A phenylalanine in a loop is the most distinctive residue of this site on the target, a helix-turn-helix domain from Eubacteriales. It forms a hydrophobic surface with several aliphatic side chains, with charged residues nearby. The binder was a 73-residue minibinder. All structures and binding effects here were computed, and none was measured.

Target sequence: MPNLKLKAERELKAVNQSEVAKYLGISPNTYWSKENGKTEFTISEAKKLAEYFGVSVMELFFNNLDNNKLTM

Starting binder: SEEEEKEELKSEMIRFIGNILRNMVDVISDFIRAMKNGGGGMTPEEILEKFIENFTYAVNLLRQTVEALAALQ

Predicted starting complex, target first:
């Protein structure tokens, strides 16, 4: 399942997948696989993404929690 | 359905907790290895600081995830 929140944050920042992959220290193909939900990000990668985009890890990976009253 | 979406979210959060726990084991292992081998140019103080930062981050993320999972229950 593609990570739509991560894609949206990347597009908002006007960076391509290759630039984010460079920030994480992984290949563009590896990044593509992870953004599209084919493989999982590591916790270190998730932390770096949260820092890069200025949002929490929970927002990036569990952004549909609003439907389950986790946003309070 | 909303029940299916909720169960999928719980499963994802449980898997995520497992990933955090594996990361915590790796952080401990990296710390022990760095202390034995001199840390690739880092002082013992720098090695300890990196360990505290990484482990504390993982513990806080674990707490947040468990709290979110409990709120779904």
């Amino acid at each position: 399942m593609p990570n739509l929140k991560l894609k949206a944050e990347r597009e908002l920042k006007a960076v391509n997948q290759s630039e984010v992959a460079k920030y994480l220290g992984i290949s563009p193909n590896t990044y593509w696989s992870k953004e599209n939900g084919k493989t999982e990000f590591t916790i270190s990668e998730a932390k770096k993404l949260a820092e890069y985009f200025g949002v929490s890890v929970m927002e990036l990976f569990f952004n549909n929690l609003d439907n389950n009253k986790l946003t309070m | 359905s909303e029940e299916e979406e909720k169960e999928e979210l719980k499963s994802e959060m449980i898997r995520f907790i497992g990933n955090i726990l594996r990361n915590m084991v790796d952080v401990i292992s990296d710390f022990i290895r760095a202390m034995k081998n001199g840390g690739g140019g880092m002082t013992p103080e720098e090695i300890l600081e990196k360990f505290i930062e990484n482990f504390t981050y993982a513990v806080n993320l674990l707490r947040q995830t468990v709290e979110a999972l409990a709120a779904l229950q």

On the binder's first helix, Leu9 and Met13 lay against target Phe62 and Leu65, Phe16 touched target Ile43, Val57 and Phe62, and Ile20 and Asn23 met target Ile43. Target Glu40 formed a salt bridge with binder Arg15 and a hydrogen bond with binder Asn19. On the second helix, Glu53 and Tyr57 engaged target Lys47, while Leu61 and Leu72 reached target Val57 and Leu70, respectively. Each round started from the best design so far, the working design.

## Round 1: positions 23 and 53

Tryptophan in place of Asn23, with serine in place of Glu53, was predicted to weaken binding. The variant could not be placed reliably. The large indole may have crowded target Ile43, and serine cannot form a salt bridge with target Lys47, so either could be responsible.

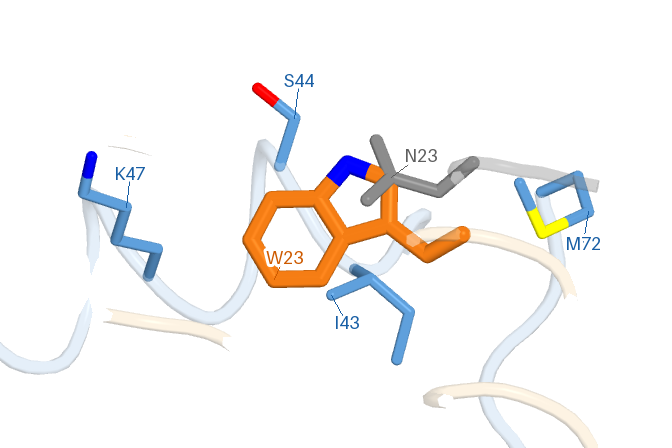
Tryptophan in place of Asn23 near target Ile43, Ser44 and Lys47, with the old side chain gray, the new one orange and target residues blue. Dashes in these pictures mark polar contacts in a single prediction; a bond that most other predictions lack is treated as absent in the text.

## Round 2: position 15

Tyrosine in place of Arg15 meant a predicted loss for complex formation. Its contacts were uncertain, but a neutral phenol cannot reproduce arginine's charge pairing with target Glu40, which probably explains the result.

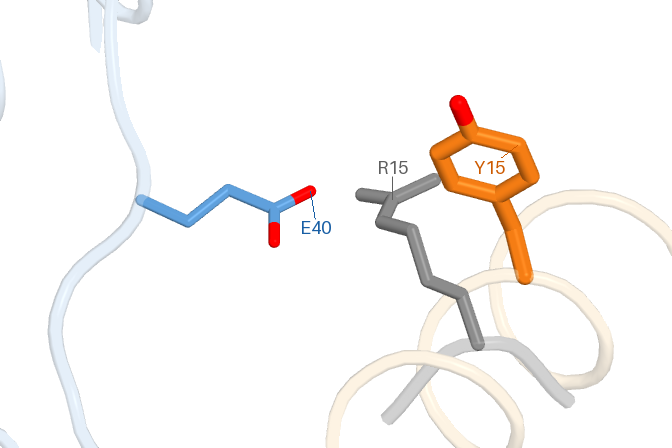
Tyrosine in place of Arg15, beside target Glu40.

## Round 3: position 15

With phenylalanine in place of Arg15, the modelled association was weaker than in the working design. No dependable pose emerged, but this ring offers target Glu40 neither a charge nor a hydrogen bond donor.

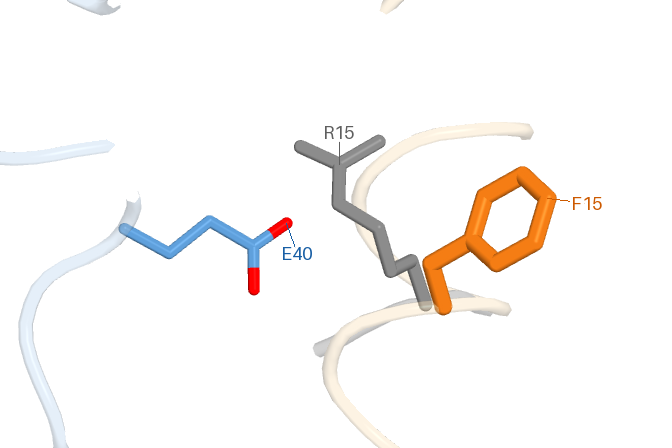
Phenylalanine in place of Arg15, overlaid on the earlier pose beside target Glu40.

## Round 4: positions 15 and 53

The variant with threonine in place of Arg15 and leucine in place of Glu53 was expected to bind less well. Its geometry was unresolved. Removing the charged partners of both target Glu40 and Lys47 was a plausible cause, though the two effects could not be separated.

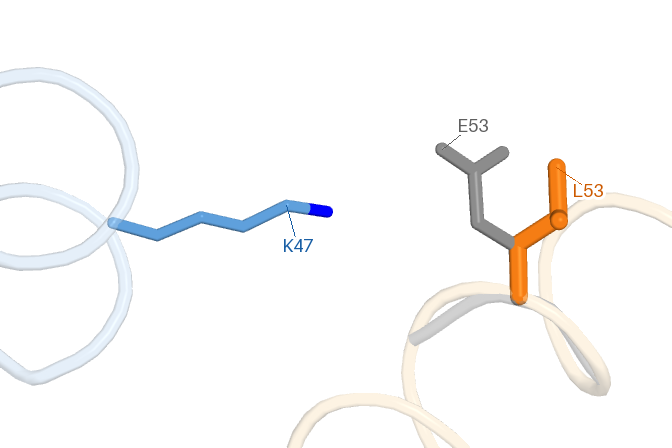
Leucine in place of Glu53, overlaid on the earlier pose beside target Lys47.

## Round 5: positions 13 and 20

Isoleucine in place of Met13 and methionine in place of Ile20 brought a computed loss in binding. The original residues had covered target Phe62, Leu65 and Ile43, and the new contacts were unclear. The swap preserved composition, suggesting that side-chain shape mattered at one position or both.

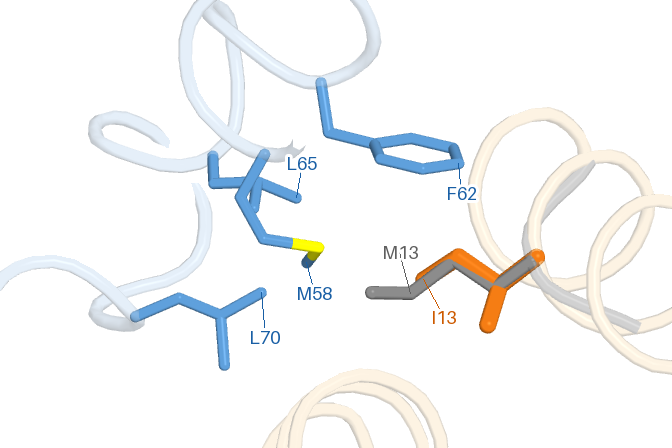
Isoleucine in place of Met13, overlaid on the earlier pose near target Phe62 and Leu65.

## Round 6: position 20

With leucine in place of Ile20, predicted binding was weaker, so the start remained the working design. Moving the branch point may have spoiled the fit against target Ile43, although there was no trustworthy structure to confirm it.

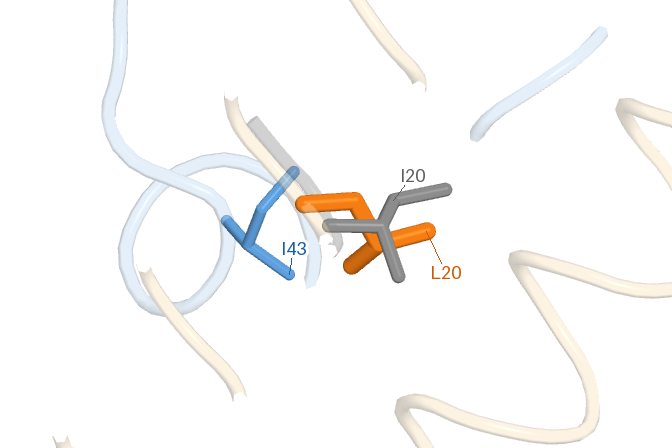
Leucine in place of Ile20, overlaid on the earlier pose beside target Ile43.

## Round 7: position 23

Histidine in place of Asn23 was predicted to give far stronger binding and was carried forward. Like asparagine, it rested on target Ile43, while binder Gln64 and Thr65 gained contacts with target Met58. The imidazole may offer a broader packing face while staying polar, perhaps helping the second helix settle too.

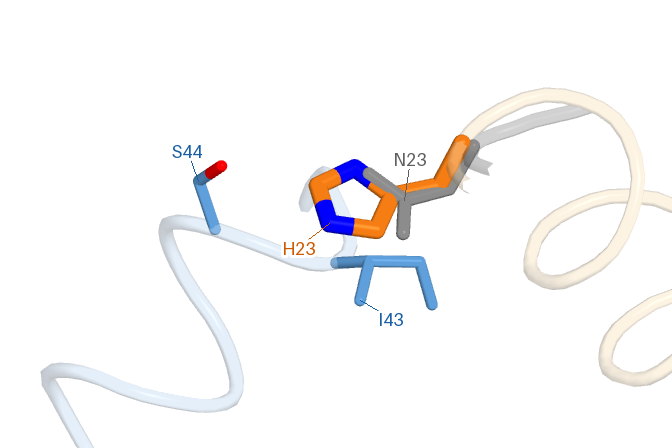
Histidine in place of Asn23, beside target Ile43 and Ser44.

## Round 8: positions 9 and 20

Asparagine in place of Leu9 and threonine in place of Ile20 caused a large predicted loss. Binder Leu9 had covered target Phe62, Leu65 and Leu70, and binder Ile20 had met target Ile43. The variant had no clear placement, but both replacements are more polar and presumably suited these greasy surfaces poorly.

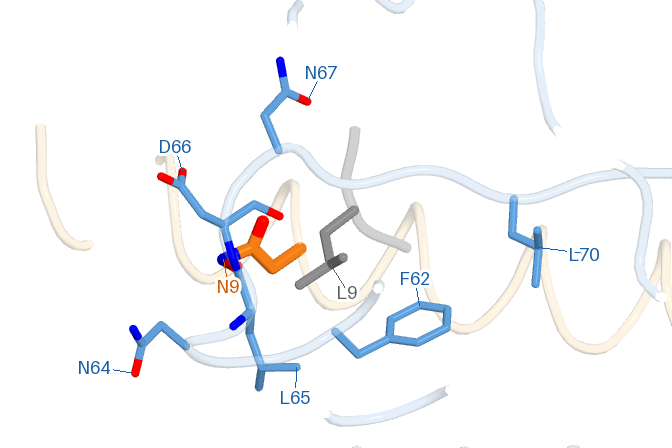
Asparagine in place of Leu9, near target Phe62, Leu65 and Leu70.

## Round 9: positions 5 and 61

With valine in place of Glu5 and arginine in place of Leu61, modelled binding was far weaker. Binder Glu5 had only grazed target Leu70, whereas Leu61 had sat against target Val57. A charge at that hydrophobic contact seems the likelier cause, but the substitutions were not separated and the pose was uncertain.

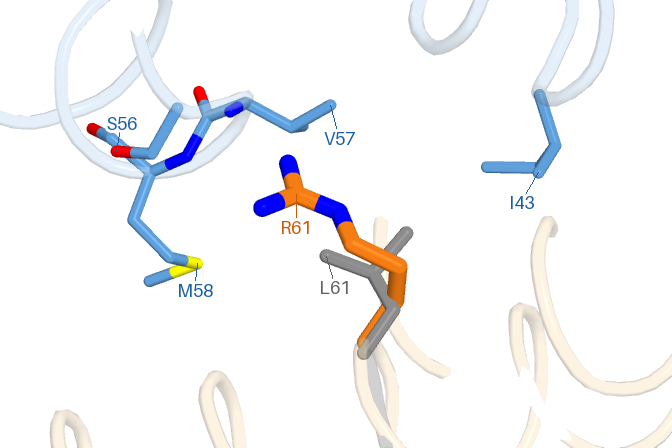
Arginine in place of Leu61, overlaid on the earlier pose near target Ile43, Val57 and Met58.

## Round 10: positions 6 and 61

Isoleucine in place of Lys6, with tryptophan in place of Leu61, was expected to weaken binding greatly. Binder Lys6 had made little contact with target Leu70. Tryptophan may have been too bulky beside target Val57, though no reliable model showed this.

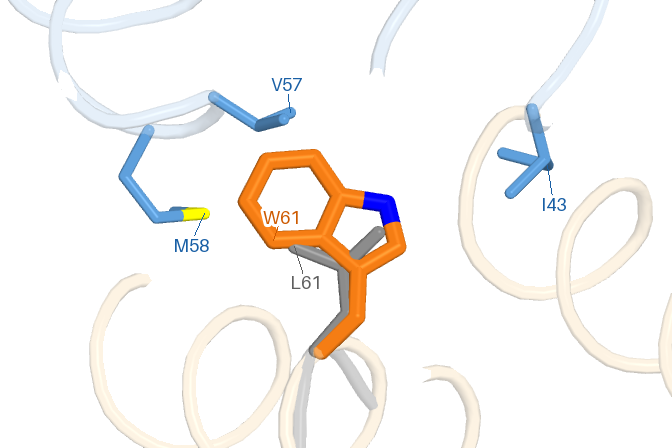
Tryptophan in place of Leu61, overlaid on the earlier pose near target Ile43, Val57 and Met58.

## Round 11: positions 12 and 13

Alanine in place of Glu12 and leucine in place of Met13 gave a predicted gain, and both joined the working design. Binder Glu12 had brushed target Phe62 and Leu65, whereas alanine brushed only Phe62. Leucine kept methionine's contact with that ring, and binder Thr65 lost its contact with target Met58.

These contacts do not explain the gain. Removing a charge beside a hydrophobic patch could have helped, as could using a less flexible side chain.

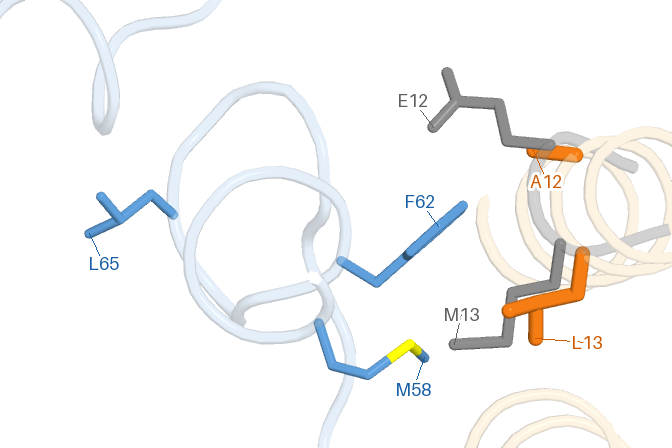
Leucine in place of Met13 and alanine in place of Glu12, near target Met58, Phe62 and Leu65.

## Round 12: position 16

With isoleucine in place of Phe16, the computed association was far weaker. The aromatic ring had spanned target Ile43, Val57 and Phe62. A shorter, branched side chain probably could not bridge that surface, although its position remained undetermined.

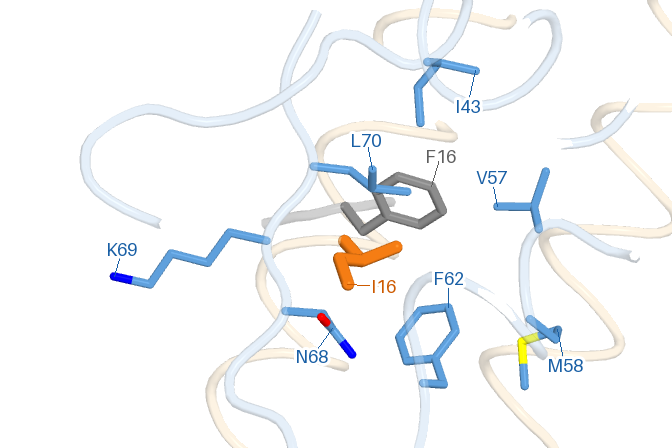
Isoleucine in place of Phe16, near target Ile43, Val57 and Phe62.

## Round 13: position 15

Valine in place of Arg15 was predicted to bind much less well. The salt bridge to target Glu40 disappeared, and valine found no lasting contact. Together with the aromatic replacements, this suggested that the position needed arginine's charge and reach.

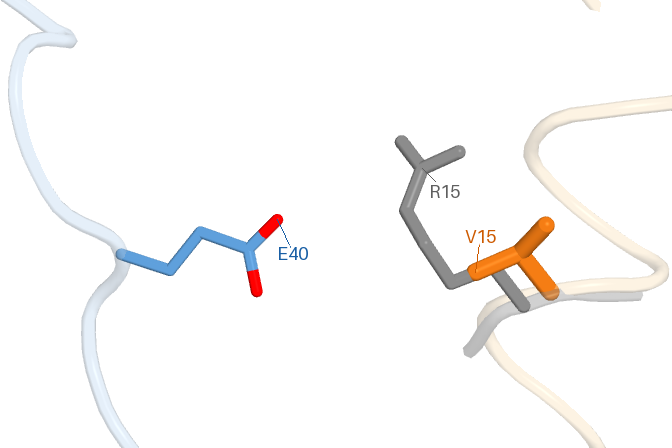
Valine in place of Arg15, beside target Glu40.

## Round 14: position 23

Leucine in place of His23 meant a large computed loss for complex formation. Histidine had lain against target Ile43, and leucine's contacts could not be established. Hydrophobicity alone was apparently insufficient, so the ring's flat shape or polarity may have mattered.

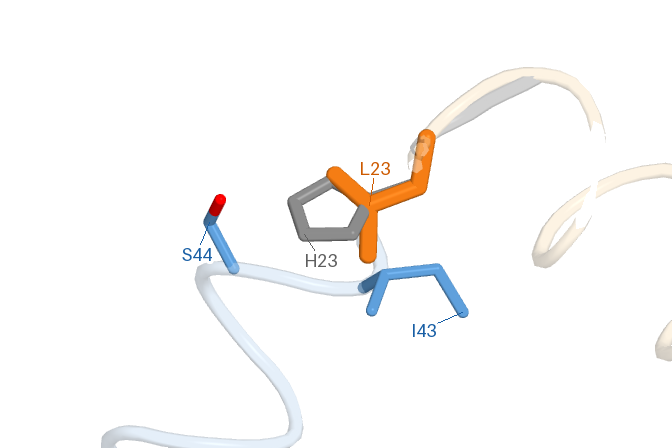
Leucine in place of His23, overlaid on the earlier pose beside target Ile43 and Ser44.

## Round 15: positions 61 and 72

With isoleucine in place of Leu61 and valine in place of Leu72, predicted binding was far weaker. Binder Leu61 had touched target Ile43 and Val57, while Leu72 no longer had a steady partner. That points tentatively to position 61, but the complex was poorly defined, and both replacements are beta-branched residues that suit helices less well.

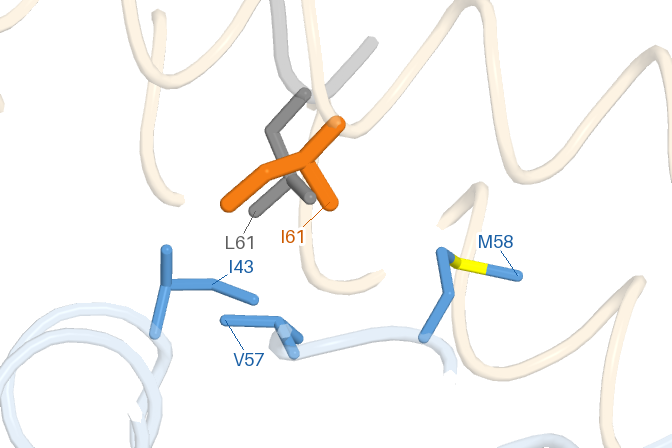
Isoleucine in place of Leu61, near target Ile43, Val57 and Met58.

## Round 16: position 57

Phenylalanine in place of Tyr57 was expected to strengthen binding and was kept. The pose shifted, and the ring touched target Val57 as well as Lys47. Binder Glu53 regained a salt bridge with target Lys47, though it also came near the like-charged target Glu51. Dropping the hydroxyl may have let the ring sit closer to the hydrophobic surface.

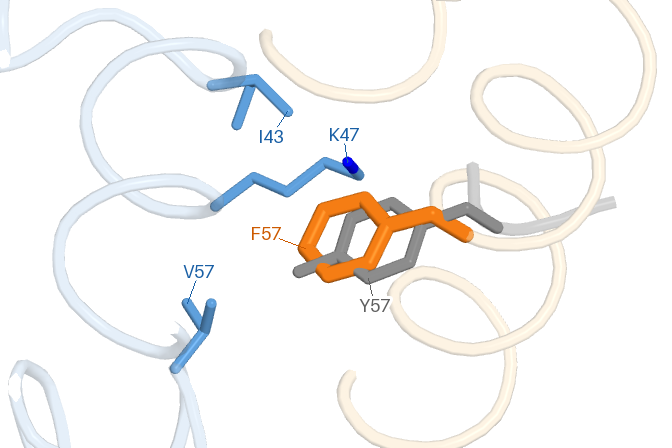
Phenylalanine in place of Tyr57, near target Ile43, Lys47 and Val57.

## What this target wants

The round 16 design was the best overall, with far stronger predicted binding than the start and a confidently modelled interface. It carried Ala12, Leu13, His23 and Phe57.

Final binder: SEEEEKEELKSALIRFIGNILRHMVDVISDFIRAMKNGGGGMTPEEILEKFIENFTFAVNLLRQTVEALAALQ

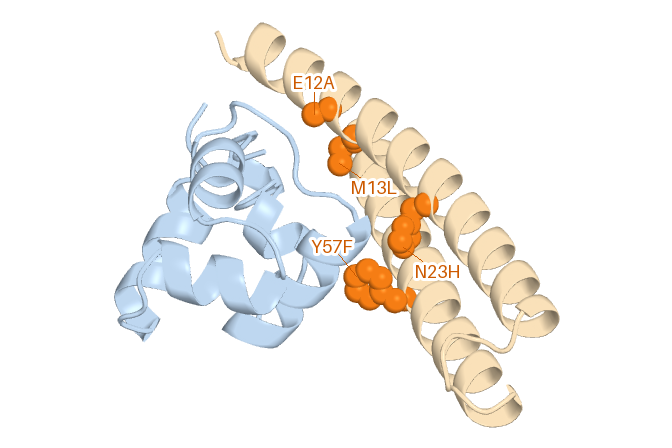
The final complex, with the target pale blue, the binder pale orange and side chains that differ from the start as orange spheres.

The predictions favored a closely fitted hydrophobic face: binder Leu9 and Leu13 on target Phe62, an aromatic Phe16 across target Ile43, Val57 and Phe62, and Leu61 against target Ile43, Val57 and Met58. Around these, they favored histidine at binder position 23 on target Ile43, phenylalanine at 57 against target Lys47 and Val57, and arginine at 15 for target Glu40. Binder Glu53, paired with target Lys47, and Ala12, finally resting on target Leu70, also fitted, though like positions 9, 13 and 61 they were never tested alone.

The predictions argued against neutral residues at binder position 15, isoleucine at 16, and leucine at 20 or 23. Paired substitutions also cautioned against polar residues at 9 and 20, tryptophan at 23, and charge, bulk or beta-branching at 61.